# Fitting a minibinder to the surface of Cas6

The surface covered by this binder lay on the CRISPR-associated endoribonuclease Cas6 from Bacillota. It ran across several helices and their neighbouring strands and loops, mixing nonpolar side chains with histidines and charged groups.

Target sequence: MLAKLELKLKCEKELTYQMSSLFHGALMELLPEEYADYLHISSLHPYAQHLECREGNWYWVITGLNKEAVKIIIQDTLWKIEYILIKKHDLKVLIVKKNYMETTYKELMDHFYEDDGKRYIQIHFLSPTAFKQNGRYLFYPDLRCVFQSLMNKYDSATAENTMHDEDTLEQICEHAQVIRYDLKSVSFSLEGVRIPSFIGKITIKLHGTDTMANFVNMLFEFGEYSGVGIKTSLGMGYMKIINEGGRK

Starting minibinder, 66 residues: MTKIERKKQRIDELFKELFEIADEPDKEGVKILYWAYHEDKTDDEDELDQLIEVLEEYLEEKKAEQ

Structure prediction before any mutation:
Amino acid sequence: MLAKLELKLKCEKELTYQMSSLFHGALMELLPEEYADYLHISSLHPYAQHLECREGNWYWVITGLNKEAVKIIIQDTLWKIEYILIKKHDLKVLIVKKNYMETTYKELMDHFYEDDGKRYIQIHFLSPTAFKQNGRYLFYPDLRCVFQSLMNKYDSATAENTMHDEDTLEQICEHAQVIRYDLKSVSFSLEGVRIPSFIGKITIKLHGTDTMANFVNMLFEFGEYSGVGIKTSLGMGYMKIINEGGRK
Amino acid sequence: MTKIERKKQRIDELFKELFEIADEPDKEGVKILYWAYHEDKTDDEDELDQLIEVLEEYLEEKKAEQ
Repeated sequence: MLAKLELKLKCEKELTYQMSSLFHGALMELLPEEYADYLHISSLHPYAQHLECREGNWYWVITGLNKEAVKIIIQDTLWKIEYILIKKHDLKVLIVKKNYMETTYKELMDHFYEDDGKRYIQIHFLSPTAFKQNGRYLFYPDLRCVFQSLMNKYDSATAENTMHDEDTLEQICEHAQVIRYDLKSVSFSLEGVRIPSFIGKITIKLHGTDTMANFVNMLFEFGEYSGVGIKTSLGMGYMKIINEGGRK
Repeated sequence: MTKIERKKQRIDELFKELFEIADEPDKEGVKILYWAYHEDKTDDEDELDQLIEVLEEYLEEKKAEQ
């Protein structure tokens, strides 16, 4: 099960996307203690969250990547609250509208088998994104890192499906090409710790078979739920497919 | 003990002390750093040094308030 909860926010103070770590802290205090402790020791999290601004309105967006996370984080906790307290800044954030959607991994896989996957894909990295490669931050959307991250997150979330395969990863990397970019370097701040990151857009052209194109499109659809790269639970790595260009 | 292991031990000591003396508003920041540290589990010296510096600054501020 995959789900997305969008919470429209109202606050007397101006919000910023970098406040997402504070919202994560508030979430951890709302969860059952045993579940929050479980999340602390997990290497890949079964959820992601971020803040975004749409036409002057702020939203908190939370995704659940399995049944347990959707139930505990979204259905039992966040669906039922009417405000969020950020104690450090003495900030009360009202929730004025909720939008919930869900899908299944079966529906995503149906796109893989029967969908006409696009050959020109534009990805918007809406929140600061970074990867770790060989123990160092990589703050550029290297396609191998992108695909590796999505495949690992998919396998972690499903536990019973093996998506990651080195041969498959090499195949999609050989046939995927960034043909346009509009990127800038930014810093993501976690309570004074700064993480070099990027935001912006890339356009990817897929040269391989229709099956490979369908697979890559399915990974990016999953990526709209999981996010990409490091610290997606803390507000990094939100990505969105932009439906421009229209060619298959 | 390796250099990396000493830095990790120092971080654990700093978190323990901060959780004992920080009030609730300041604990939010300490909890966020604790979560991030344990999420990614880094051996990178520069990342560990940055975290130590930030935690030591937090600790100094809290001790000065006592």

All structures and effects on binding were computed, not measured. Each round altered the parent, meaning the best design up to that point. The starting design had no reliable placement on Cas6.

## Round 1: A36Q and Q50H

With A36Q in the binder's second helix and Q50H in its third, predicted binding was weaker. Neither parent nor variant could be placed reliably, so contacts could not explain the decline. Both changes were dropped.

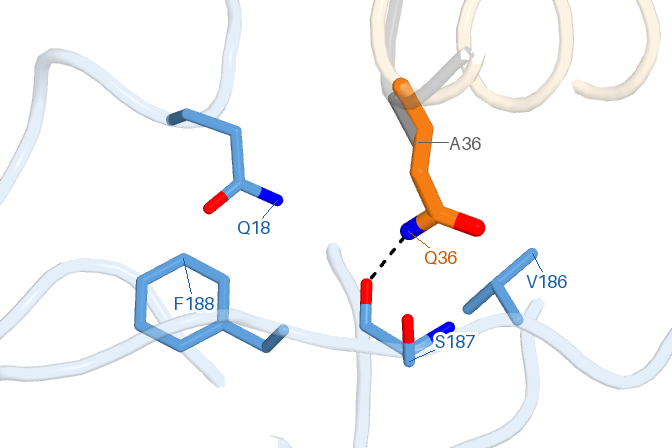
A36Q near target Gln18, Val186 and Phe188, with the parent overlaid on the variant's pose, the old side chain gray, the new one orange and target residues blue. Throughout, dashed lines are the polar contacts of just the one model drawn; the discussion ignores those that don't recur across predictions.

## Round 2: D44L

The loop change D44L left predicted affinity about the same. Unlike its parent, the variant took a defined position, with binder Leu44 against target Gly135, Arg136 and Tyr137. Trading a carboxylate for hydrocarbon may have helped the loop settle there, but it brought no clear gain, and Asp44 stayed.

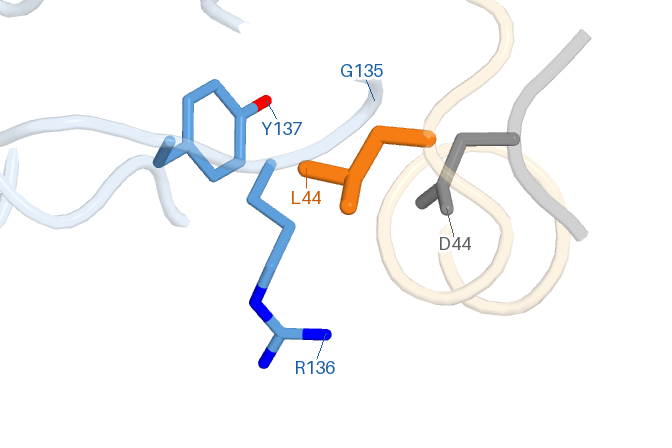
D44L beside target Gly135, Arg136 and Tyr137.

## Round 3: E47K

Predicted affinity fell when E47K reversed a charge in the third helix. Placement was uncertain with either residue, leaving no contact to account for the result. The starting design remained the parent.

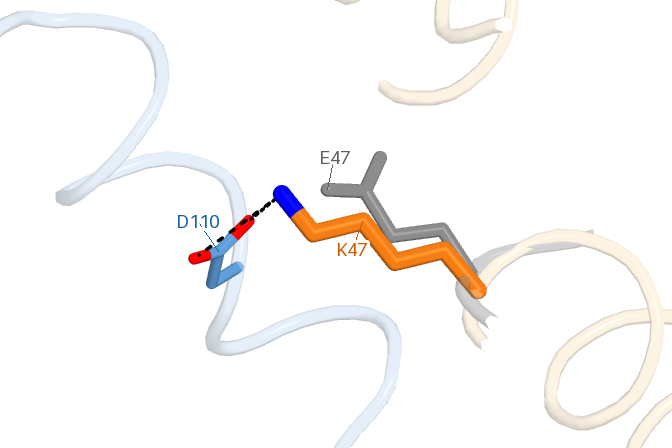
E47K near target Asp110, with the parent overlaid on the variant's pose.

## Round 4: P25E and E28F

Together, P25E and E28F in the second helix made predicted binding stronger. The binder now adopted a defined pose, its Phe28 resting on target Leu22, Gly25, Glu29 and Ile86, while its Glu25 only grazed target Lys87 and Lys88.

A glycine in a target helix leaves a hollow that can seat an aromatic ring, and removing binder Glu28 may also have avoided repulsion from target Glu29. Replacing proline could have steadied the binder's helix, however, so neither change could take sole credit. Both were carried forward.

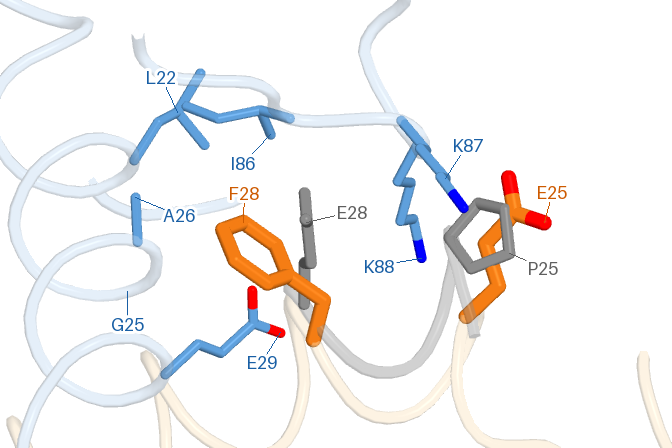
P25E and E28F with target Leu22, Gly25, Glu29, Ile86, Lys87 and Lys88.

## Round 5: A36E

After A36E in the second helix, predicted affinity was far lower. Binder Ala36 had touched target Leu190 and hydrogen-bonded through its backbone to target Lys231, whereas the variant had no dependable pose. Such a close approach probably left too little room for a long, charged side chain. The change was discarded.

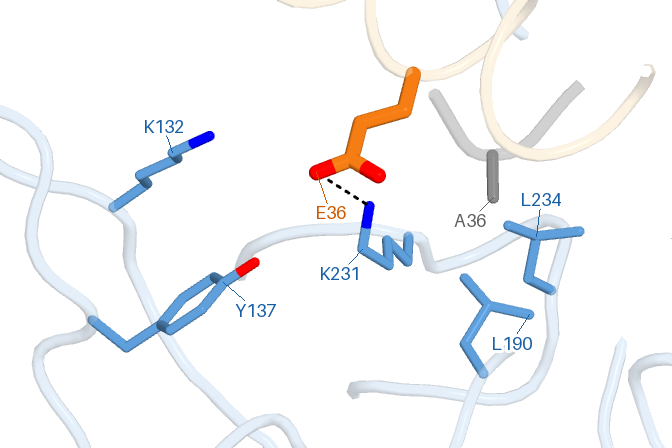
A36E among target Leu190, Lys231 and Leu234.

## Round 6: L33M and E39K

The variant carrying L33M and E39K was expected to be a much weaker binder, and was not kept. In the parent, Leu33 of the second helix lay against target Leu190 and Glu191. Glu39, in the following loop, met target His45 and hydrogen-bonded to target Ser233 and the Lys231 backbone.

The variant lost its defined placement. Lysine's ammonium group cannot accept hydrogen bonds as a carboxylate does, which offered a plausible cause, although the methionine may have contributed.

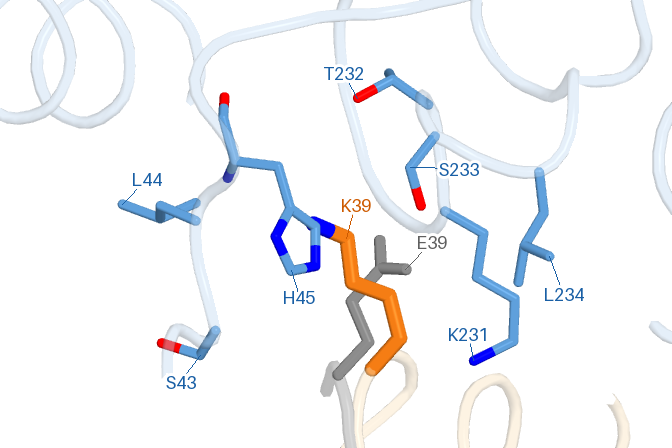
E39K near target His45, Lys231 and Ser233, with the variant overlaid on the parent's pose.

## Round 7: A36G

Removing a methyl group through A36G raised predicted affinity. Binder Gly36 gave up alanine's contact with target Leu190 but kept the backbone hydrogen bond to target Lys231. Binder Ile32 replaced Leu33 against Leu190, binder Asp40 met Lys231, and binder Thr42 bonded to the backbone of target Gly135. Meanwhile, binder Glu47 lost a salt bridge to Lys231, and binder Asp44 left target Tyr137.

Glycine usually costs helix stability, but here it may have let the helix sit more snugly. That reading also fitted the declines seen with glutamine and glutamate. The variant became the parent.

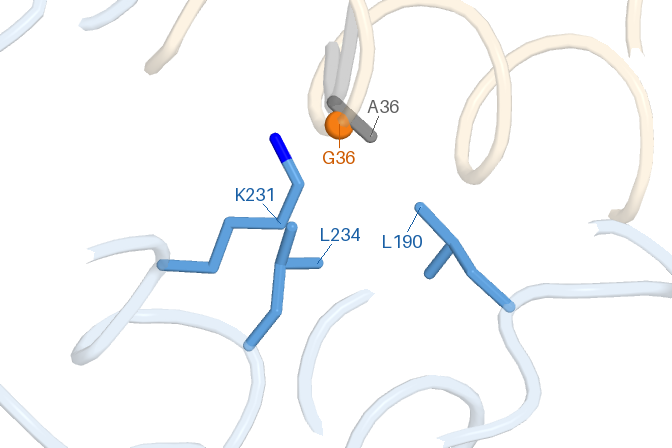
A36G facing target Leu190, Lys231 and Leu234.

## Round 8: K41P

Predicted binding was stronger with the loop change K41P. Old and new residues alike made a backbone hydrogen bond to target Lys132, so the differences lay elsewhere. Binder Glu39 and Asp40 gained backbone hydrogen bonds to target Lys231 and Tyr137, respectively, and binder Asp44 reached target Arg136. Asp40 lost its packing and salt bridge with Lys231, and binder Glu47 lost a hydrogen bond to Tyr137.

Proline may have held the loop in a useful shape, while also removing a positive charge near target lysines. It was retained.

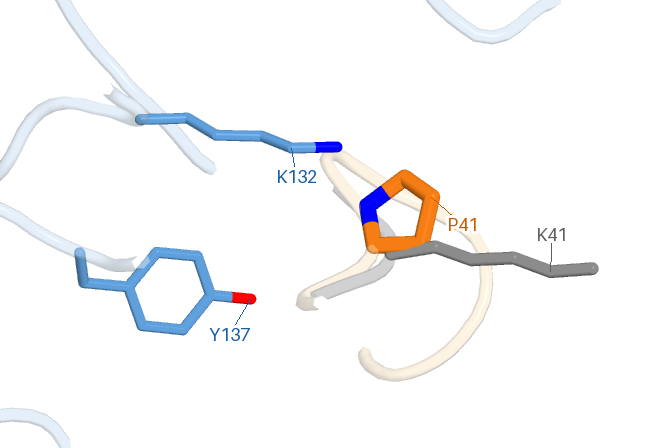
K41P beside target Lys132 and Tyr137.

## Round 9: L33Q and Y58Q

Pairing L33Q in the second helix with Y58Q in the third left predicted binding essentially unchanged. Binder Leu33 had touched target Glu191 and Val193; glutamine kept the former contact and added a hydrogen bond to its backbone. Binder Gln58 lost tyrosine's hydrogen bond to target Lys88 and merely brushed Glu191.

Binder Gln50 and Leu51 gained packing against target Arg194 and Val193, respectively. Gains and losses may have cancelled, and the parent stood.

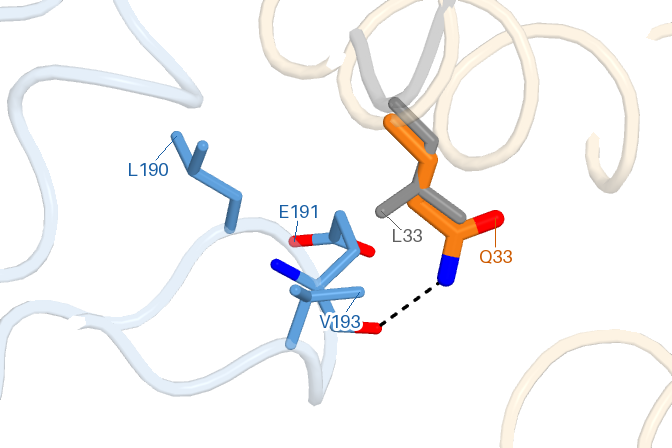
L33Q with target Leu190, Glu191 and Val193.

## Round 10: E47Y and Y58R

Predicted affinity rose with E47Y and Y58R, both in the third helix. Binder Glu47 had touched target Tyr137 and bonded to its backbone. The new tyrosine spread across target Tyr137, Val193 and Ile195, a largely nonpolar patch that plausibly suited a ring better than a carboxylate.

Binder Arg58 exchanged tyrosine's hydrogen bond to target Lys88 for a salt bridge with target Glu191 and a hydrogen bond to its backbone, though it brought like charge near Lys88. Binder Leu51 also met Val193, while the binder's loop lost some contact with target Gly135. Both changes were kept, their separate contributions unresolved.

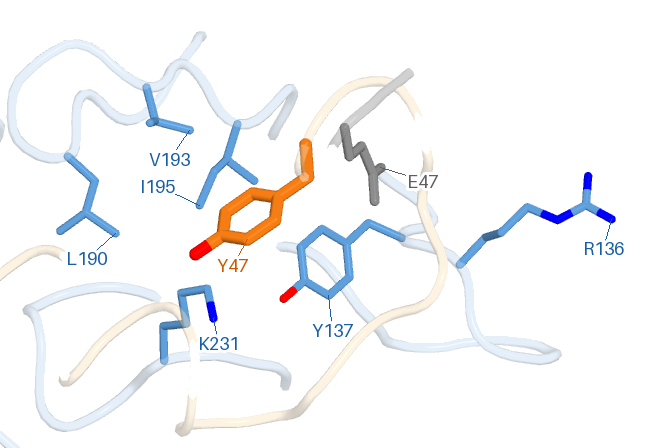
E47Y with target Tyr137, Val193 and Ile195.

## Round 11: F28N and W35E

Introducing F28N and W35E into the second helix made predicted binding far weaker. Binder Phe28 had covered the patch around target Gly25. Binder Trp35 had nestled among target His24, Met28, Leu39, His40, His45, Tyr47 and Leu234, with a hydrogen bond to Ser233.

No reliable pose survived. Smaller polar groups probably could not replace the surface buried by these rings, though the pairing concealed which loss mattered more. The parent was retained.

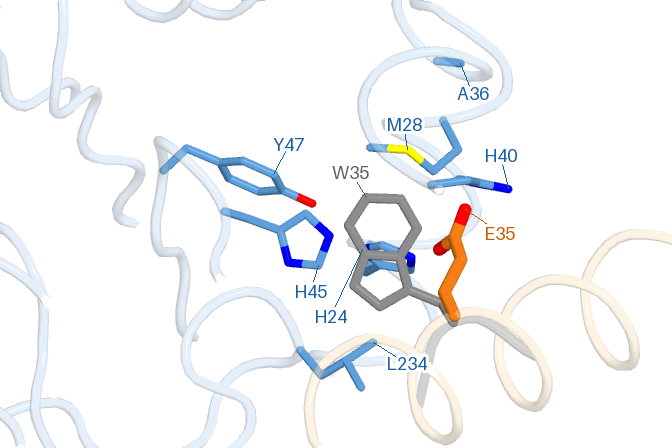
W35E near target His24, Met28, His40 and Tyr47, with the variant overlaid on the parent's pose.

## Round 12: E39R

The loop change E39R lowered predicted affinity. Arginine preserved the packing and hydrogen bond with target His45 and the backbone bond to target Lys231. It lost glutamate's packing on Lys231 and its bonds to the side chain and backbone of target Ser233, suggesting that this site preferred an acceptor. Binder Asp44 and Arg58 also lost hydrogen bonds, and the change was rejected.

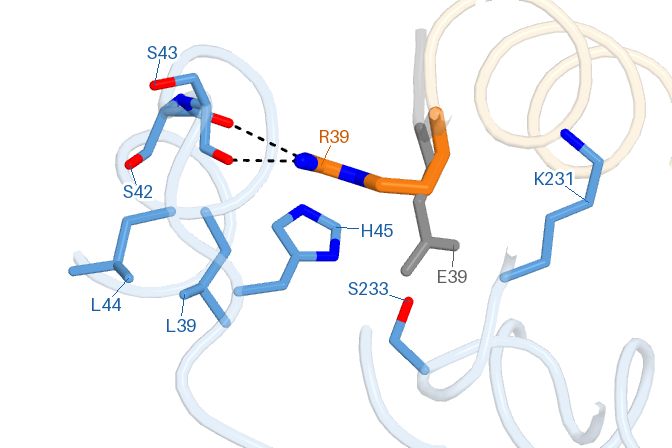
E39R beside target His45, Lys231 and Ser233.

## Round 13: F28W and E39I

With F28W and E39I, the design was expected to be a weaker binder. Binder Trp28 covered the same residues as phenylalanine and added a hydrogen bond to target Glu29. Binder Ile39 lay against target His45, Lys231 and Leu234, but its hydrocarbon could not reproduce glutamate's bonds to His45 and Ser233.

Losing the serine bonds echoed E39R and seemed the likelier cause, although tryptophan was not tested alone. Neither change was adopted.

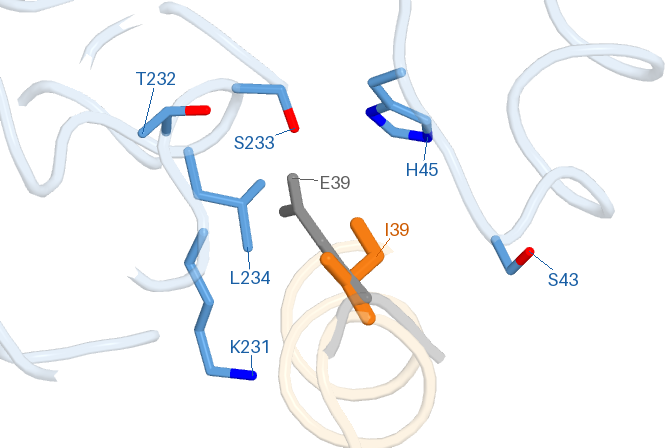
E39I among target His45, Lys231, Ser233 and Leu234.

## Round 14: I32F and L33Y

Predicted affinity fell sharply when I32F and L33Y put adjacent rings on the second helix. Binder Ile32 had fitted between target Ser21, Leu22 and Gly25 on one side and Leu190 and Glu191 on the other, while binder Leu33 touched Glu191. The variant could not be placed reliably and was dropped. Crowding was a reasonable explanation, but either ring could have been responsible.

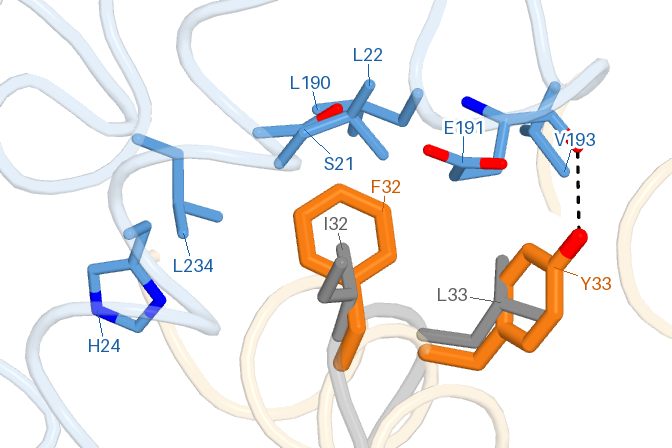
I32F and L33Y near target Ser21, Leu22, Leu190 and Glu191.

## Round 15: W35Y

W35Y made little difference to predicted affinity. The smaller ring still met target His24, Met28 and His40, but lost tryptophan's other packing and its bond to target Ser233. Binder Glu39 gained a bond to the backbone of target Thr232, while binder Asp44 lost one to that of target Tyr137. Aromatic coverage of part of this pocket apparently sufficed, but the parent kept Trp35.

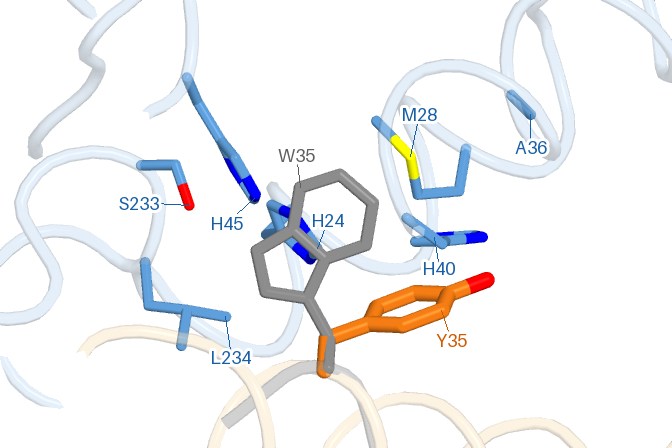
W35Y with target His24, Met28, His40 and Ser233.

## Round 16: L51K

In the third helix, L51K gave weaker predicted binding. Both side chains touched target Val193; elsewhere, binder Tyr34 met target His40 and binder Asp44 lost its bond to the target Tyr137 backbone. These shifts explained little, though a charge beside a nonpolar valine may have carried a desolvation cost. Leu51 stayed.

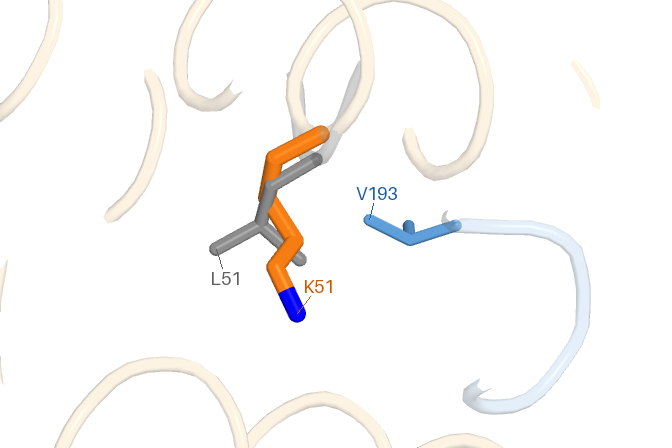
L51K beside target Val193.

## Round 17: H38Q and T42A

Predicted affinity held roughly steady with H38Q in the second helix and T42A in the loop. Binder His38 had lacked a steady partner, and glutamine only skimmed target His40 and Ser43. Binder Ala42 still touched target Tyr137 but lost threonine's hydrogen bond to the target Gly135 backbone.

New contacts from binder Asp43 and Asp44 to Gly135, and a salt bridge from binder Asp26 to target Lys88, may have compensated. The changes were not carried forward.

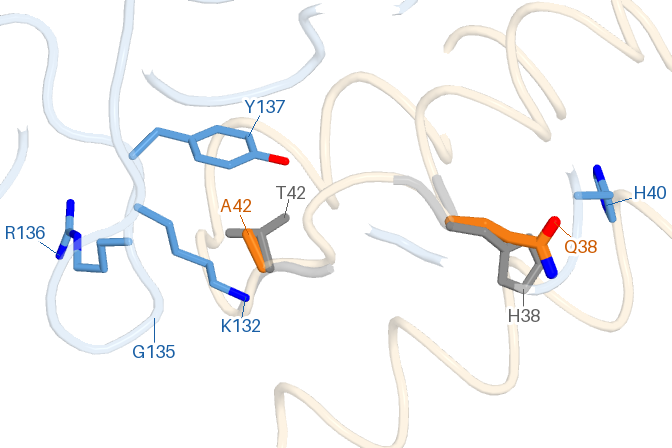
H38Q and T42A with target His40, Gly135 and Tyr137.

## The resulting design

The best design came from round 10 and combined P25E, E28F, A36G, K41P, E47Y and Y58R. Its predicted binding was far stronger than that of the start, and its interface was modelled with confidence.

Final sequence: MTKIERKKQRIDELFKELFEIADEEDKFGVKILYWGYHEDPTDDEDYLDQLIEVLEERLEEKKAEQ

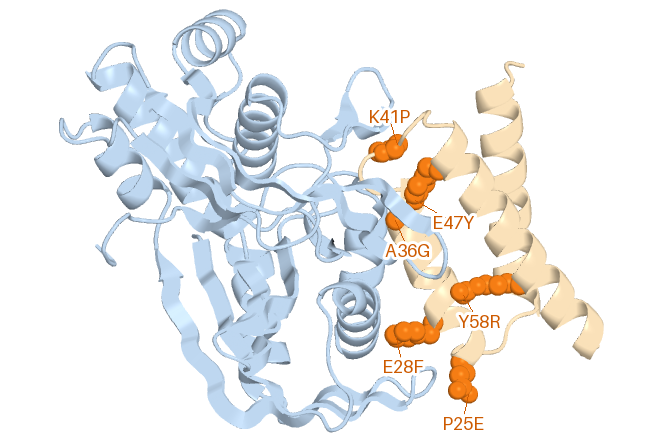
The final complex, with Cas6 pale blue, the binder pale orange and side chains that differ from the start as orange spheres.

## What this surface asked of a binder

Along the binder's second helix, the predictions favored an aromatic ring at position 28 over target Gly25, a compact hydrophobic isoleucine at 32, and tryptophan or tyrosine at 35 against target His24, Met28 and His40. Glycine did best at binder position 36, where the backbone approached target Lys231.

In the binder's loop, they favored glutamate at 39 for hydrogen bonding to target Ser233, and proline at 41. In the third helix, they favored leucine at 51 by target Val193, along with the pairing of tyrosine at 47 on the target's Tyr137 patch and arginine at 58 beside target Glu191. Binder positions 38 and 42 tolerated the changes tried.

The predictions argued against long side chains at binder position 36 and positive charge at 39 or 51. They also disfavored replacing both rings at 28 and 35 with small polar groups, or enlarging 32 and 33 together into aromatics.